# Substitutions in an antibody Fv against a Xanthomonadales protein

Our target is a polyhydroxyalkanoic acid system family protein from a Xanthomonadales bacterium.

Target sequence: MSSILIIHQHNCSKNEACQRAEHMLDDIANDYNLKIEHDGDGQIYFSGSGIQGEVEINHEEIHISASLGFLMLAFKPIISDKIKNKLEEIF

Starting Fv, with VH and VL each numbered sequentially: VH: QVKLVESGGGVVQPGRSLRLSCEASGFTVSKYRMHWVRQAPGKGLEWVAVITGREGNTYYADSVKGRFTISRDNSKNTVFMQMDSLRAEDTAVYYCHRMIGSFGEAYDYWGQGTLVTVSS VL: DIQMTQSPSTLSASVGDRVTITCRASQSNYFNIAWYQQKAGKAPKLLIYKASLLASGVPSRFSGSGSETDFTLTISSLQPDDVATYYCQQSFIYQYTFGQGTKVEIK

Backbone model:
Amino acid sequence: MSSILIIHQHNCSKNEACQRAEHMLDDIANDYNLKIEHDGDGQIYFSGSGIQGEVEINHEEIHISASLGFLMLAFKPIISDKIKNKLEEIF
Amino acid sequence: QVKLVESGGGVVQPGRSLRLSCEASGFTVSKYRMHWVRQAPGKGLEWVAVITGREGNTYYADSVKGRFTISRDNSKNTVFMQMDSLRAEDTAVYYCHRMIGSFGEAYDYWGQGTLVTVSS
Amino acid sequence: DIQMTQSPSTLSASVGDRVTITCRASQSNYFNIAWYQQKAGKAPKLLIYKASLLASGVPSRFSGSGSETDFTLTISSLQPDDVATYYCQQSFIYQYTFGQGTKVEIK
Repeated sequence: MSSILIIHQHNCSKNEACQRAEHMLDDIANDYNLKIEHDGDGQIYFSGSGIQGEVEINHEEIHISASLGFLMLAFKPIISDKIKNKLEEIF
Repeated sequence: QVKLVESGGGVVQPGRSLRLSCEASGFTVSKYRMHWVRQAPGKGLEWVAVITGREGNTYYADSVKGRFTISRDNSKNTVFMQMDSLRAEDTAVYYCHRMIGSFGEAYDYWGQGTLVTVSS
Repeated sequence: DIQMTQSPSTLSASVGDRVTITCRASQSNYFNIAWYQQKAGKAPKLLIYKASLLASGVPSRFSGSGSETDFTLTISSLQPDDVATYYCQQSFIYQYTFGQGTKVEIK
């Protein structure tokens, strides 16, 4: 079992950060066939394909945590790098 | 200003049904994950069910799958739990719970609880 | 469902003592442990979020730590107001399992 934790600063409003994060996650969900669930107050959840996790957005930061099943362990660096690069693109 | 009020508890015989309600004020229930958590007299907390915010998906503890159904009515800002085929071990105070998770500002809200007693 | 094994069941300590409560998850879980305090006759309240983050208004003598399967709640200097039962909870997406609880008493 392996985990990813990514913390990224942002300079936009919480509402704008949520919108950008939803767009990012929709793109990732299409690429990896993930289910996305949205709650208010900056909470987004994703699951499927041997990965599951949460996105939490506050006024200053975006926190992404994911748990990888054993079949996904070899892809951990790739997945982590893709998320970090996407966050830098959009924030 | 956030308030959760549970109702619908009572004394029922095994095999019967009850419907619990959790009326919320100060926020819109359809935006947040809403939970039912129960506590049998003198025992610990047991998570029972959740309904997700936007999508309204439902998930259950193994002990209640197939017997309990969480739902909501957004026009009444109310979460429900239909409890069928009740058993003595379902005797508990049932709480409605909402947790807000945000770095530096995490907190939660609980209702007062409603007592369900299943006995013959 | 994930199982959460909490220990000890009961803990008796003096005012000012450092108190440690442990919680073990049956599966690896990196960030999704919450800790709750429940005083007699009251609803629980959140103390710790994501293993180590203090909830709003919680005194700084409370702290949480741990990773993967092993987590701890620490009260650095036990106060009379801390007499309560403490629960850990795995809260990861679709699984919100509580531990059995630890009752903390003052000698």

Every structure and binding effect here is computed, and none is measured.

## VH Arg33→Tyr

Our first candidate, VH Arg33→Tyr in CDR-H1, is predicted to weaken binding greatly. The arginine forms salt bridges with the target's Glu37 and Asp39 and rests against Asp39 and Tyr45. With tyrosine there, the Fv has no reliable modelled placement, so we have no new contacts to inspect. Lost charge pairing is a tempting explanation, but this result alone cannot establish it. The starting Fv remains our working design.

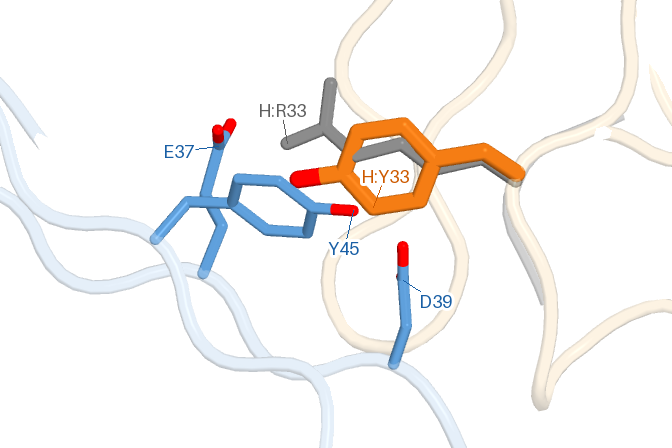
VH Arg33→Tyr, overlaid on the earlier pose, with the old side chain gray, the new one orange, and target Glu37, Asp39 and Tyr45 blue. Each close-up shows one of several predicted models, with close polar atoms joined by dashes; the description keeps to bonds found in a majority of the models.

## VH Arg33→Phe

At the same position, VH Arg33→Phe is predicted to strengthen binding. The salt bridges go, but the phenylalanine lies against target Glu37, His38, Asp39 and Tyr45, and its backbone hydrogen-bonds to Asp39.

Nearby, VH Thr52 gains packing and a hydrogen bond with target Glu37, although VH Glu55 now brings a like charge close to that residue. VH Gly53 and Arg54 lose backbone hydrogen bonds to the target, and VH Tyr59 loses its bond to Glu37.

So position 33 does not need a positive charge, even beside acidic residues. Tyrosine differs from phenylalanine only by a hydroxyl, which suggests that this group is hard to accommodate here. We carry Phe33 forward.

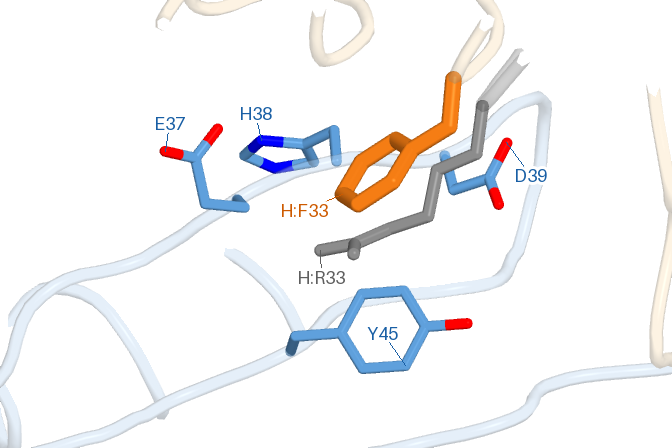
VH Arg33→Phe beside target Glu37, His38, Asp39 and Tyr45.

## VH Arg54→Asp and VL Tyr94→Trp

Pairing VH Arg54→Asp with VL Tyr94→Trp is predicted to weaken binding sharply. In CDR-H2, the arginine makes a salt bridge to target Glu22 and leans on His38, whereas aspartate only grazes His38. In CDR-L3, tryptophan sits against target Glu37 as tyrosine does, and elsewhere VH Tyr59 regains its bond to Glu37. The charge reversal looks the likelier cause, though the substitutions are not tested apart. We keep neither.

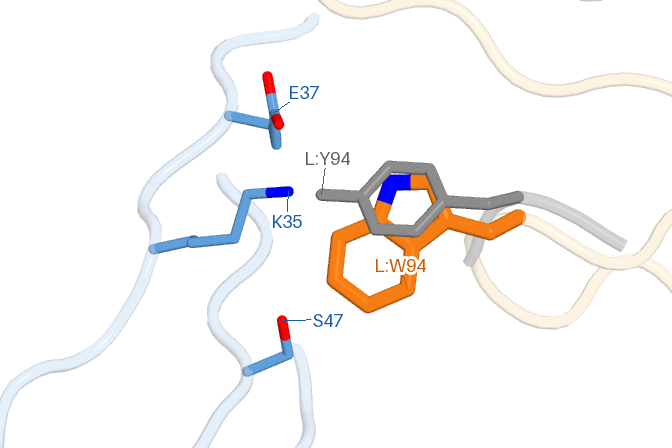
VL Tyr94→Trp with target Lys35, Glu37 and Ser47.

## VH Phe33→Glu and Thr52→Lys

This candidate combines VH Phe33→Glu with VH Thr52→Lys, and it is predicted to weaken binding severely. It gives up both the ring lying across target Glu37 to Asp39 and the threonine bonded to Glu37, and no dependable pose emerges. Glutamate may be repelled by that acidic stretch, and lysine may be too long for the threonine's space. The working design stands.

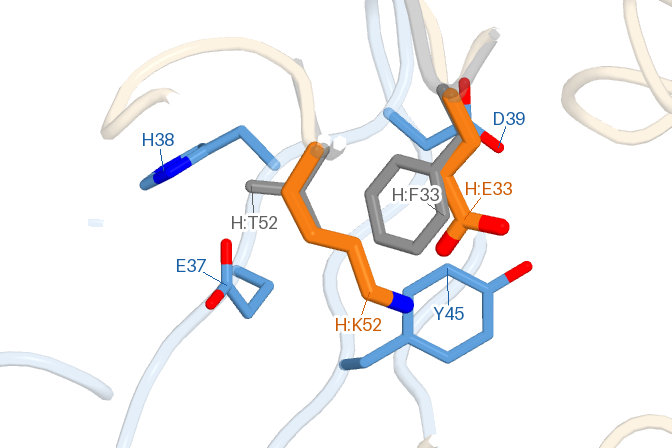
VH Phe33→Glu and Thr52→Lys, overlaid on the earlier pose, with target Glu37, His38, Asp39 and Tyr45.

## VH Asn57→His, VH Tyr59→Asp and VL Phe92→Thr

Together, VH Asn57→His, VH Tyr59→Asp and VL Phe92→Thr are predicted to weaken binding by a wide margin. Histidine preserves the asparagine's hydrogen bond to target Glu37. However, aspartate loses the tyrosine's light contact with target Lys35 and Glu37, and threonine loses the phenylalanine's packing against target Gln52. The shorter side chains probably cannot reach, and the aspartate adds negative charge near an acidic surface. We set all three aside.

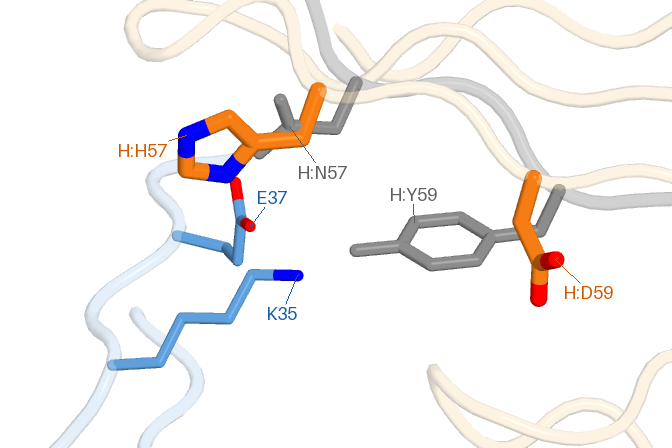
VH Asn57→His and Tyr59→Asp with target Lys35 and Glu37.

## VH Gly101→Ile and VL Ser91→Tyr

Next come VH Gly101→Ile and VL Ser91→Tyr, a pair that is predicted to strengthen binding. In CDR-H3, the glycine's backbone hydrogen bond to target Gln43 gives way to isoleucine packing against that residue. In CDR-L3, the serine has no lasting contact, while the tyrosine just brushes target Tyr45.

Notice the neighbours, too. VH Phe103 leaves target Glu56 and His63 and picks up Lys14 and Ile57, and VL Phe92 gains contact with Tyr45. The added bulk may help by repositioning the loops, though we cannot credit either substitution alone. Both enter the working design.

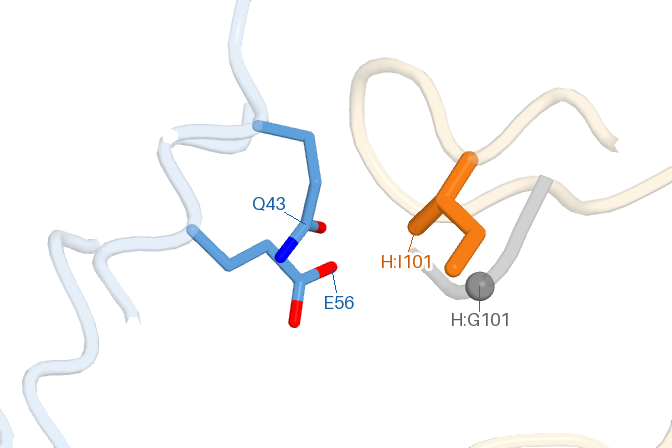
VH Gly101→Ile with target Gln43 and Glu56.

## VH Phe103→Leu, VH Gly104→Val and VL Ser28→Asn

The combination of VH Phe103→Leu, VH Gly104→Val and VL Ser28→Asn is predicted to weaken binding greatly. The phenylalanine nestles among target Lys14, Cys18, Asp41, Ile57, Asn58 and His59. Leucine instead lies against Glu56 and His63, with a backbone hydrogen bond to Glu56, and VH Ile101 comes away from target Gln43.

Valine skims only Glu56, where glycine skims Asn58 as well, and the new VL asparagine loses the serine's faint contact with target Met1. CDR-H3 seems to settle differently, perhaps because valine restricts a backbone that glycine leaves flexible. None of these is kept.

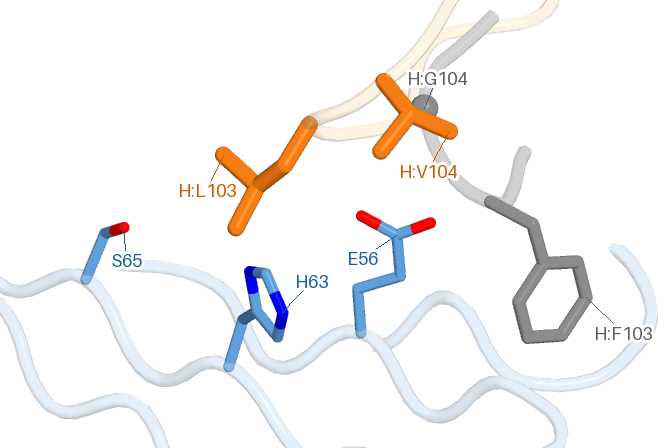
VH Phe103→Leu and Gly104→Val, with the old binder overlaid on the new pose, beside target Glu56, His63 and Ser65.

## VH Gly53→Arg and Phe103→Asp

Now take VH Gly53→Arg with VH Phe103→Asp, a candidate predicted to weaken binding drastically. In the working design, the glycine sits at the edge of target His38, and the phenylalanine covers the patch around Lys14 and Ile57. The candidate cannot be placed with confidence, so contacts cannot tell us which substitution matters. Arginine may crowd CDR-H2 where there was no side chain before. We stay with the working design.

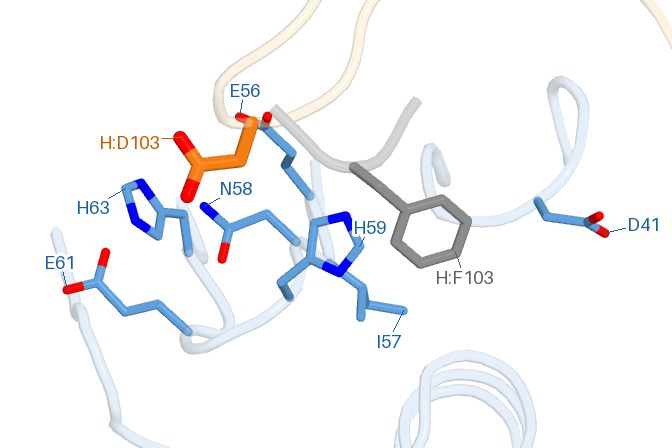
VH Phe103→Asp, overlaid on the earlier pose, with target Asp41, Glu56, Ile57, Asn58, His59, Glu61 and His63.

## VL Tyr30→Ile

On its own, VL Tyr30→Ile in CDR-L1 is predicted to leave binding about the same. The tyrosine rests against target Ser67, and the isoleucine finds no consistent partner. That contact therefore appears to contribute little. The working design keeps its tyrosine.

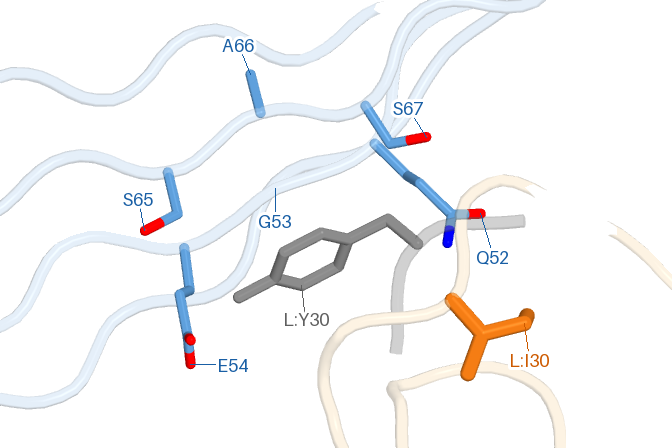
VL Tyr30→Ile with target Gln52, Gly53, Glu54, Ser65, Ala66 and Ser67.

## VL Tyr91→Val and Phe92→Leu

In CDR-L3, VL Tyr91→Val plus VL Phe92→Leu is predicted to weaken binding. Valine loses the tyrosine's glancing contact with target Tyr45. The phenylalanine spreads over target Tyr45, Ser47, Gln52 and Gly53, but leucine reaches only Gln52. Flat aromatic rings plausibly cover this strand surface better than smaller branched side chains do, and we retain both rings.

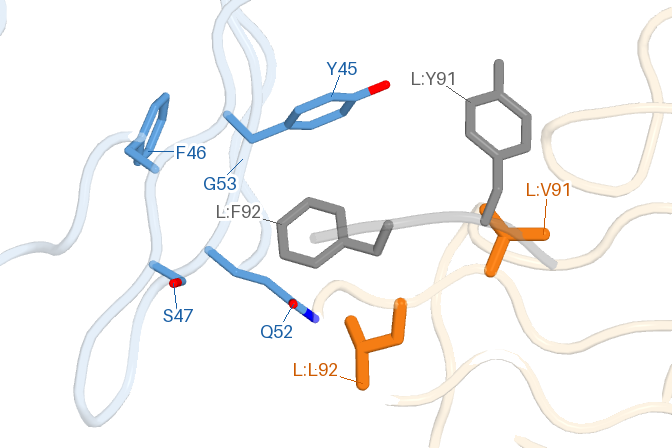
VL Tyr91→Val and Phe92→Leu with target Tyr45, Phe46, Ser47, Gln52 and Gly53.

## VH Thr52→Arg and Glu55→Gly

Back in CDR-H2, VH Thr52→Arg with VH Glu55→Gly is predicted to weaken binding severely. By charge alone you might expect the opposite, since this adds a base and removes an acid beside target Glu37. But the threonine hydrogen-bonds to Glu37, and the glutamate lies against Glu37 and His38, bonding to the histidine's side chain and backbone. The candidate has no trustworthy pose, so we can only infer that close fit outweighs charge here. Neither substitution goes forward.

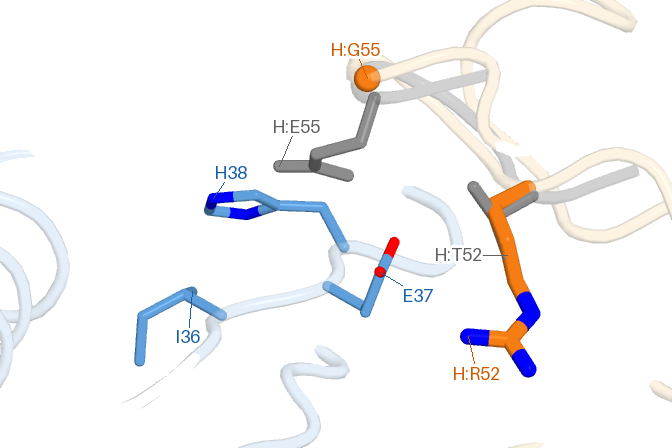
VH Thr52→Arg and Glu55→Gly with target Ile36, Glu37 and His38.

## VH Ile100→Asn, VH Phe103→Asp and VL Tyr30→Ile

Together, VH Ile100→Asn, VH Phe103→Asp and VL Tyr30→Ile are predicted to strengthen binding. Aspartate gives up most of the phenylalanine's broad packing, but stays against target Lys14 and forms a salt bridge with it. VH Asn100 just reaches target Asp39, where isoleucine had no stable contact, and VL Ile30 trades target Ser67 for a light touch on Met1. Elsewhere, VH Tyr59 gains a hydrogen bond to target Glu37, while VH Ile101 loses its packing against Gln43.

The salt bridge is an appealing explanation, but this candidate does not isolate it. Since Asp103 is acceptable here, suspicion for its earlier setback falls more on VH Gly53→Arg. All three substitutions join the working design.

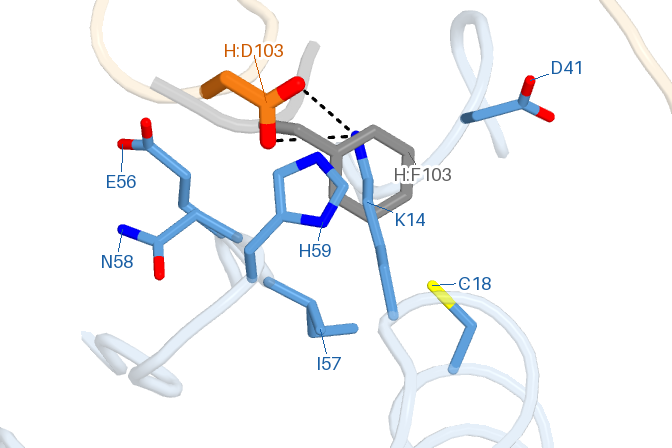
VH Phe103→Asp with target Lys14, Cys18, Asp41, Glu56, Ile57, Asn58 and His59.

## VL Asn29→Met

With VL Asn29→Met, predicted binding hardly changes. The CDR-L1 asparagine only skims target Met1 and Gln52, and methionine skims just Gln52. VL Lys50 also loses its salt bridge to target Glu54, at no evident net cost. Position 29 looks peripheral, and we keep the asparagine.

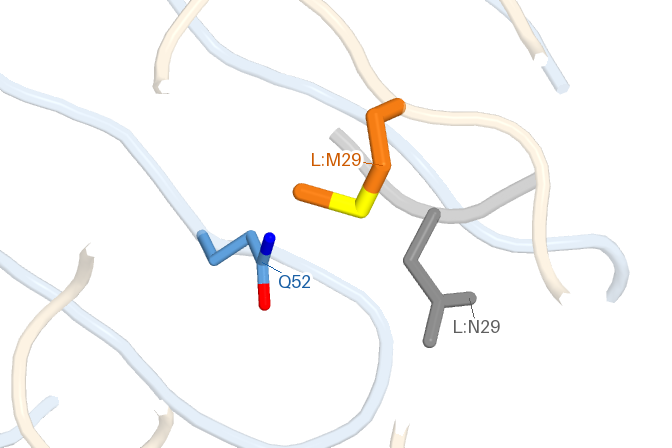
VL Asn29→Met, with the old binder overlaid on the new pose, beside target Gln52.

## VH Asp103→Asn

VH Asp103→Asn is predicted to leave binding essentially unchanged. The aspartate's packing and salt bridge with target Lys14 become a hydrogen bond to the same lysine. A neutral group of similar shape does about as well, so the negative charge itself seems dispensable. Aspartate stays in the working design.

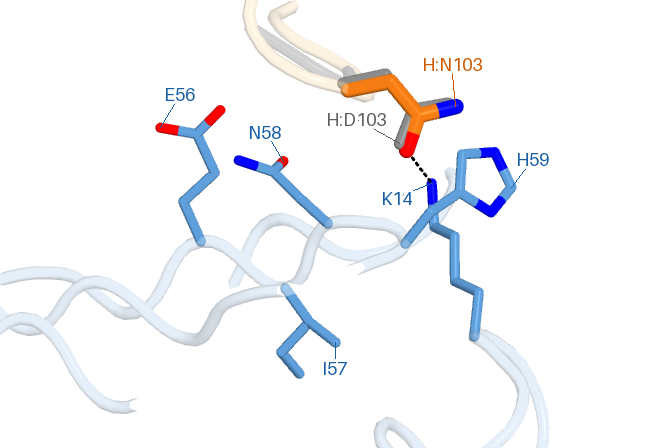
VH Asp103→Asn with target Lys14, Glu56, Ile57, Asn58 and His59.

## VL Asn32→Leu

In CDR-L1, VL Asn32→Leu is predicted neither to strengthen nor to weaken binding appreciably. The asparagine's hydrogen bond to target Glu54 is exchanged for leucine packing against Tyr45, and VH Tyr59 loses its bond to target Lys35. The new packing may roughly offset the lost polar contacts. We do not adopt it.

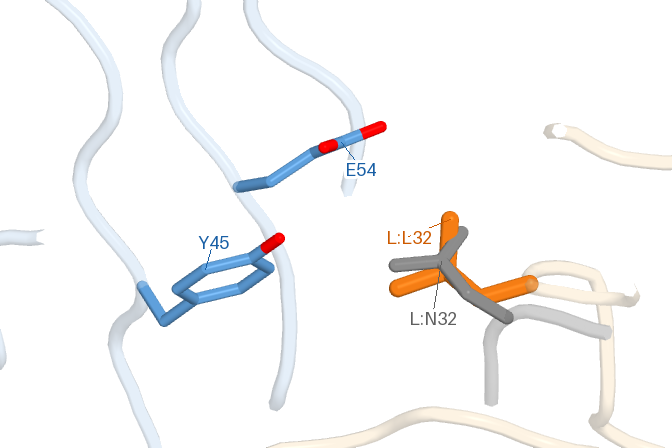
VL Asn32→Leu with target Tyr45 and Glu54.

## What this target wants from a binder

The best design overall carries VH Arg33→Phe, Ile100→Asn, Gly101→Ile and Phe103→Asp, with VL Tyr30→Ile and Ser91→Tyr. It is predicted to bind far more strongly than the starting Fv, and its interface is modelled with confidence.

Final sequence: VH: QVKLVESGGGVVQPGRSLRLSCEASGFTVSKYFMHWVRQAPGKGLEWVAVITGREGNTYYADSVKGRFTISRDNSKNTVFMQMDSLRAEDTAVYYCHRMNISDGEAYDYWGQGTLVTVSS VL: DIQMTQSPSTLSASVGDRVTITCRASQSNIFNIAWYQQKAGKAPKLLIYKASLLASGVPSRFSGSGSETDFTLTISSLQPDDVATYYCQQYFIYQYTFGQGTKVEIK

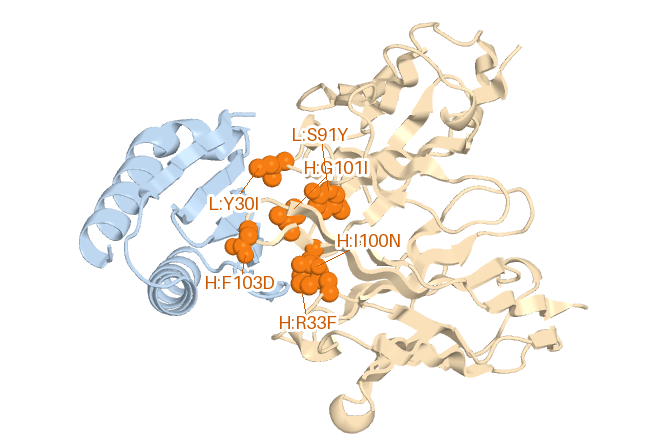
The whole final complex, with the target pale blue, the binder pale orange, and side chains that differ from the start as orange spheres.

The predictions favor a close fit around the target's strand from Glu37 to Asp39 and the neighbouring Tyr45. Phenylalanine at VH 33 is the one gain we can assign to a single substitution. Around it, the favored design keeps VH Thr52, Asn57 and Tyr59 as hydrogen-bond partners for target Glu37, VH Glu55 for His38, and a positive VH Arg54 for Glu22, with glycine at VH 53.

In CDR-H3, the predictions favor a short polar residue at VH 103, aspartate or asparagine, facing target Lys14, at least alongside VH Asn100 and VL Ile30. VH Ile101 and VL Tyr91 are favored as a pair, and an aromatic VL Phe92 covers the target from Tyr45 across to Gly53. CDR-L1 is more forgiving, accepting the hydrophobic substitutions tried at VL 29, 30 and 32.

The predictions argue against tyrosine at VH 33. They also disfavor combinations that put long basic side chains at VH 52 or 53, acids at VH 33, 54 or 59, leucine and valine at VH 103 and 104, or smaller residues in place of the rings at VL 91 and 92. Acidic as this surface is, the modelled preference is for shape and well-placed hydrogen bonds over simply adding positive charge.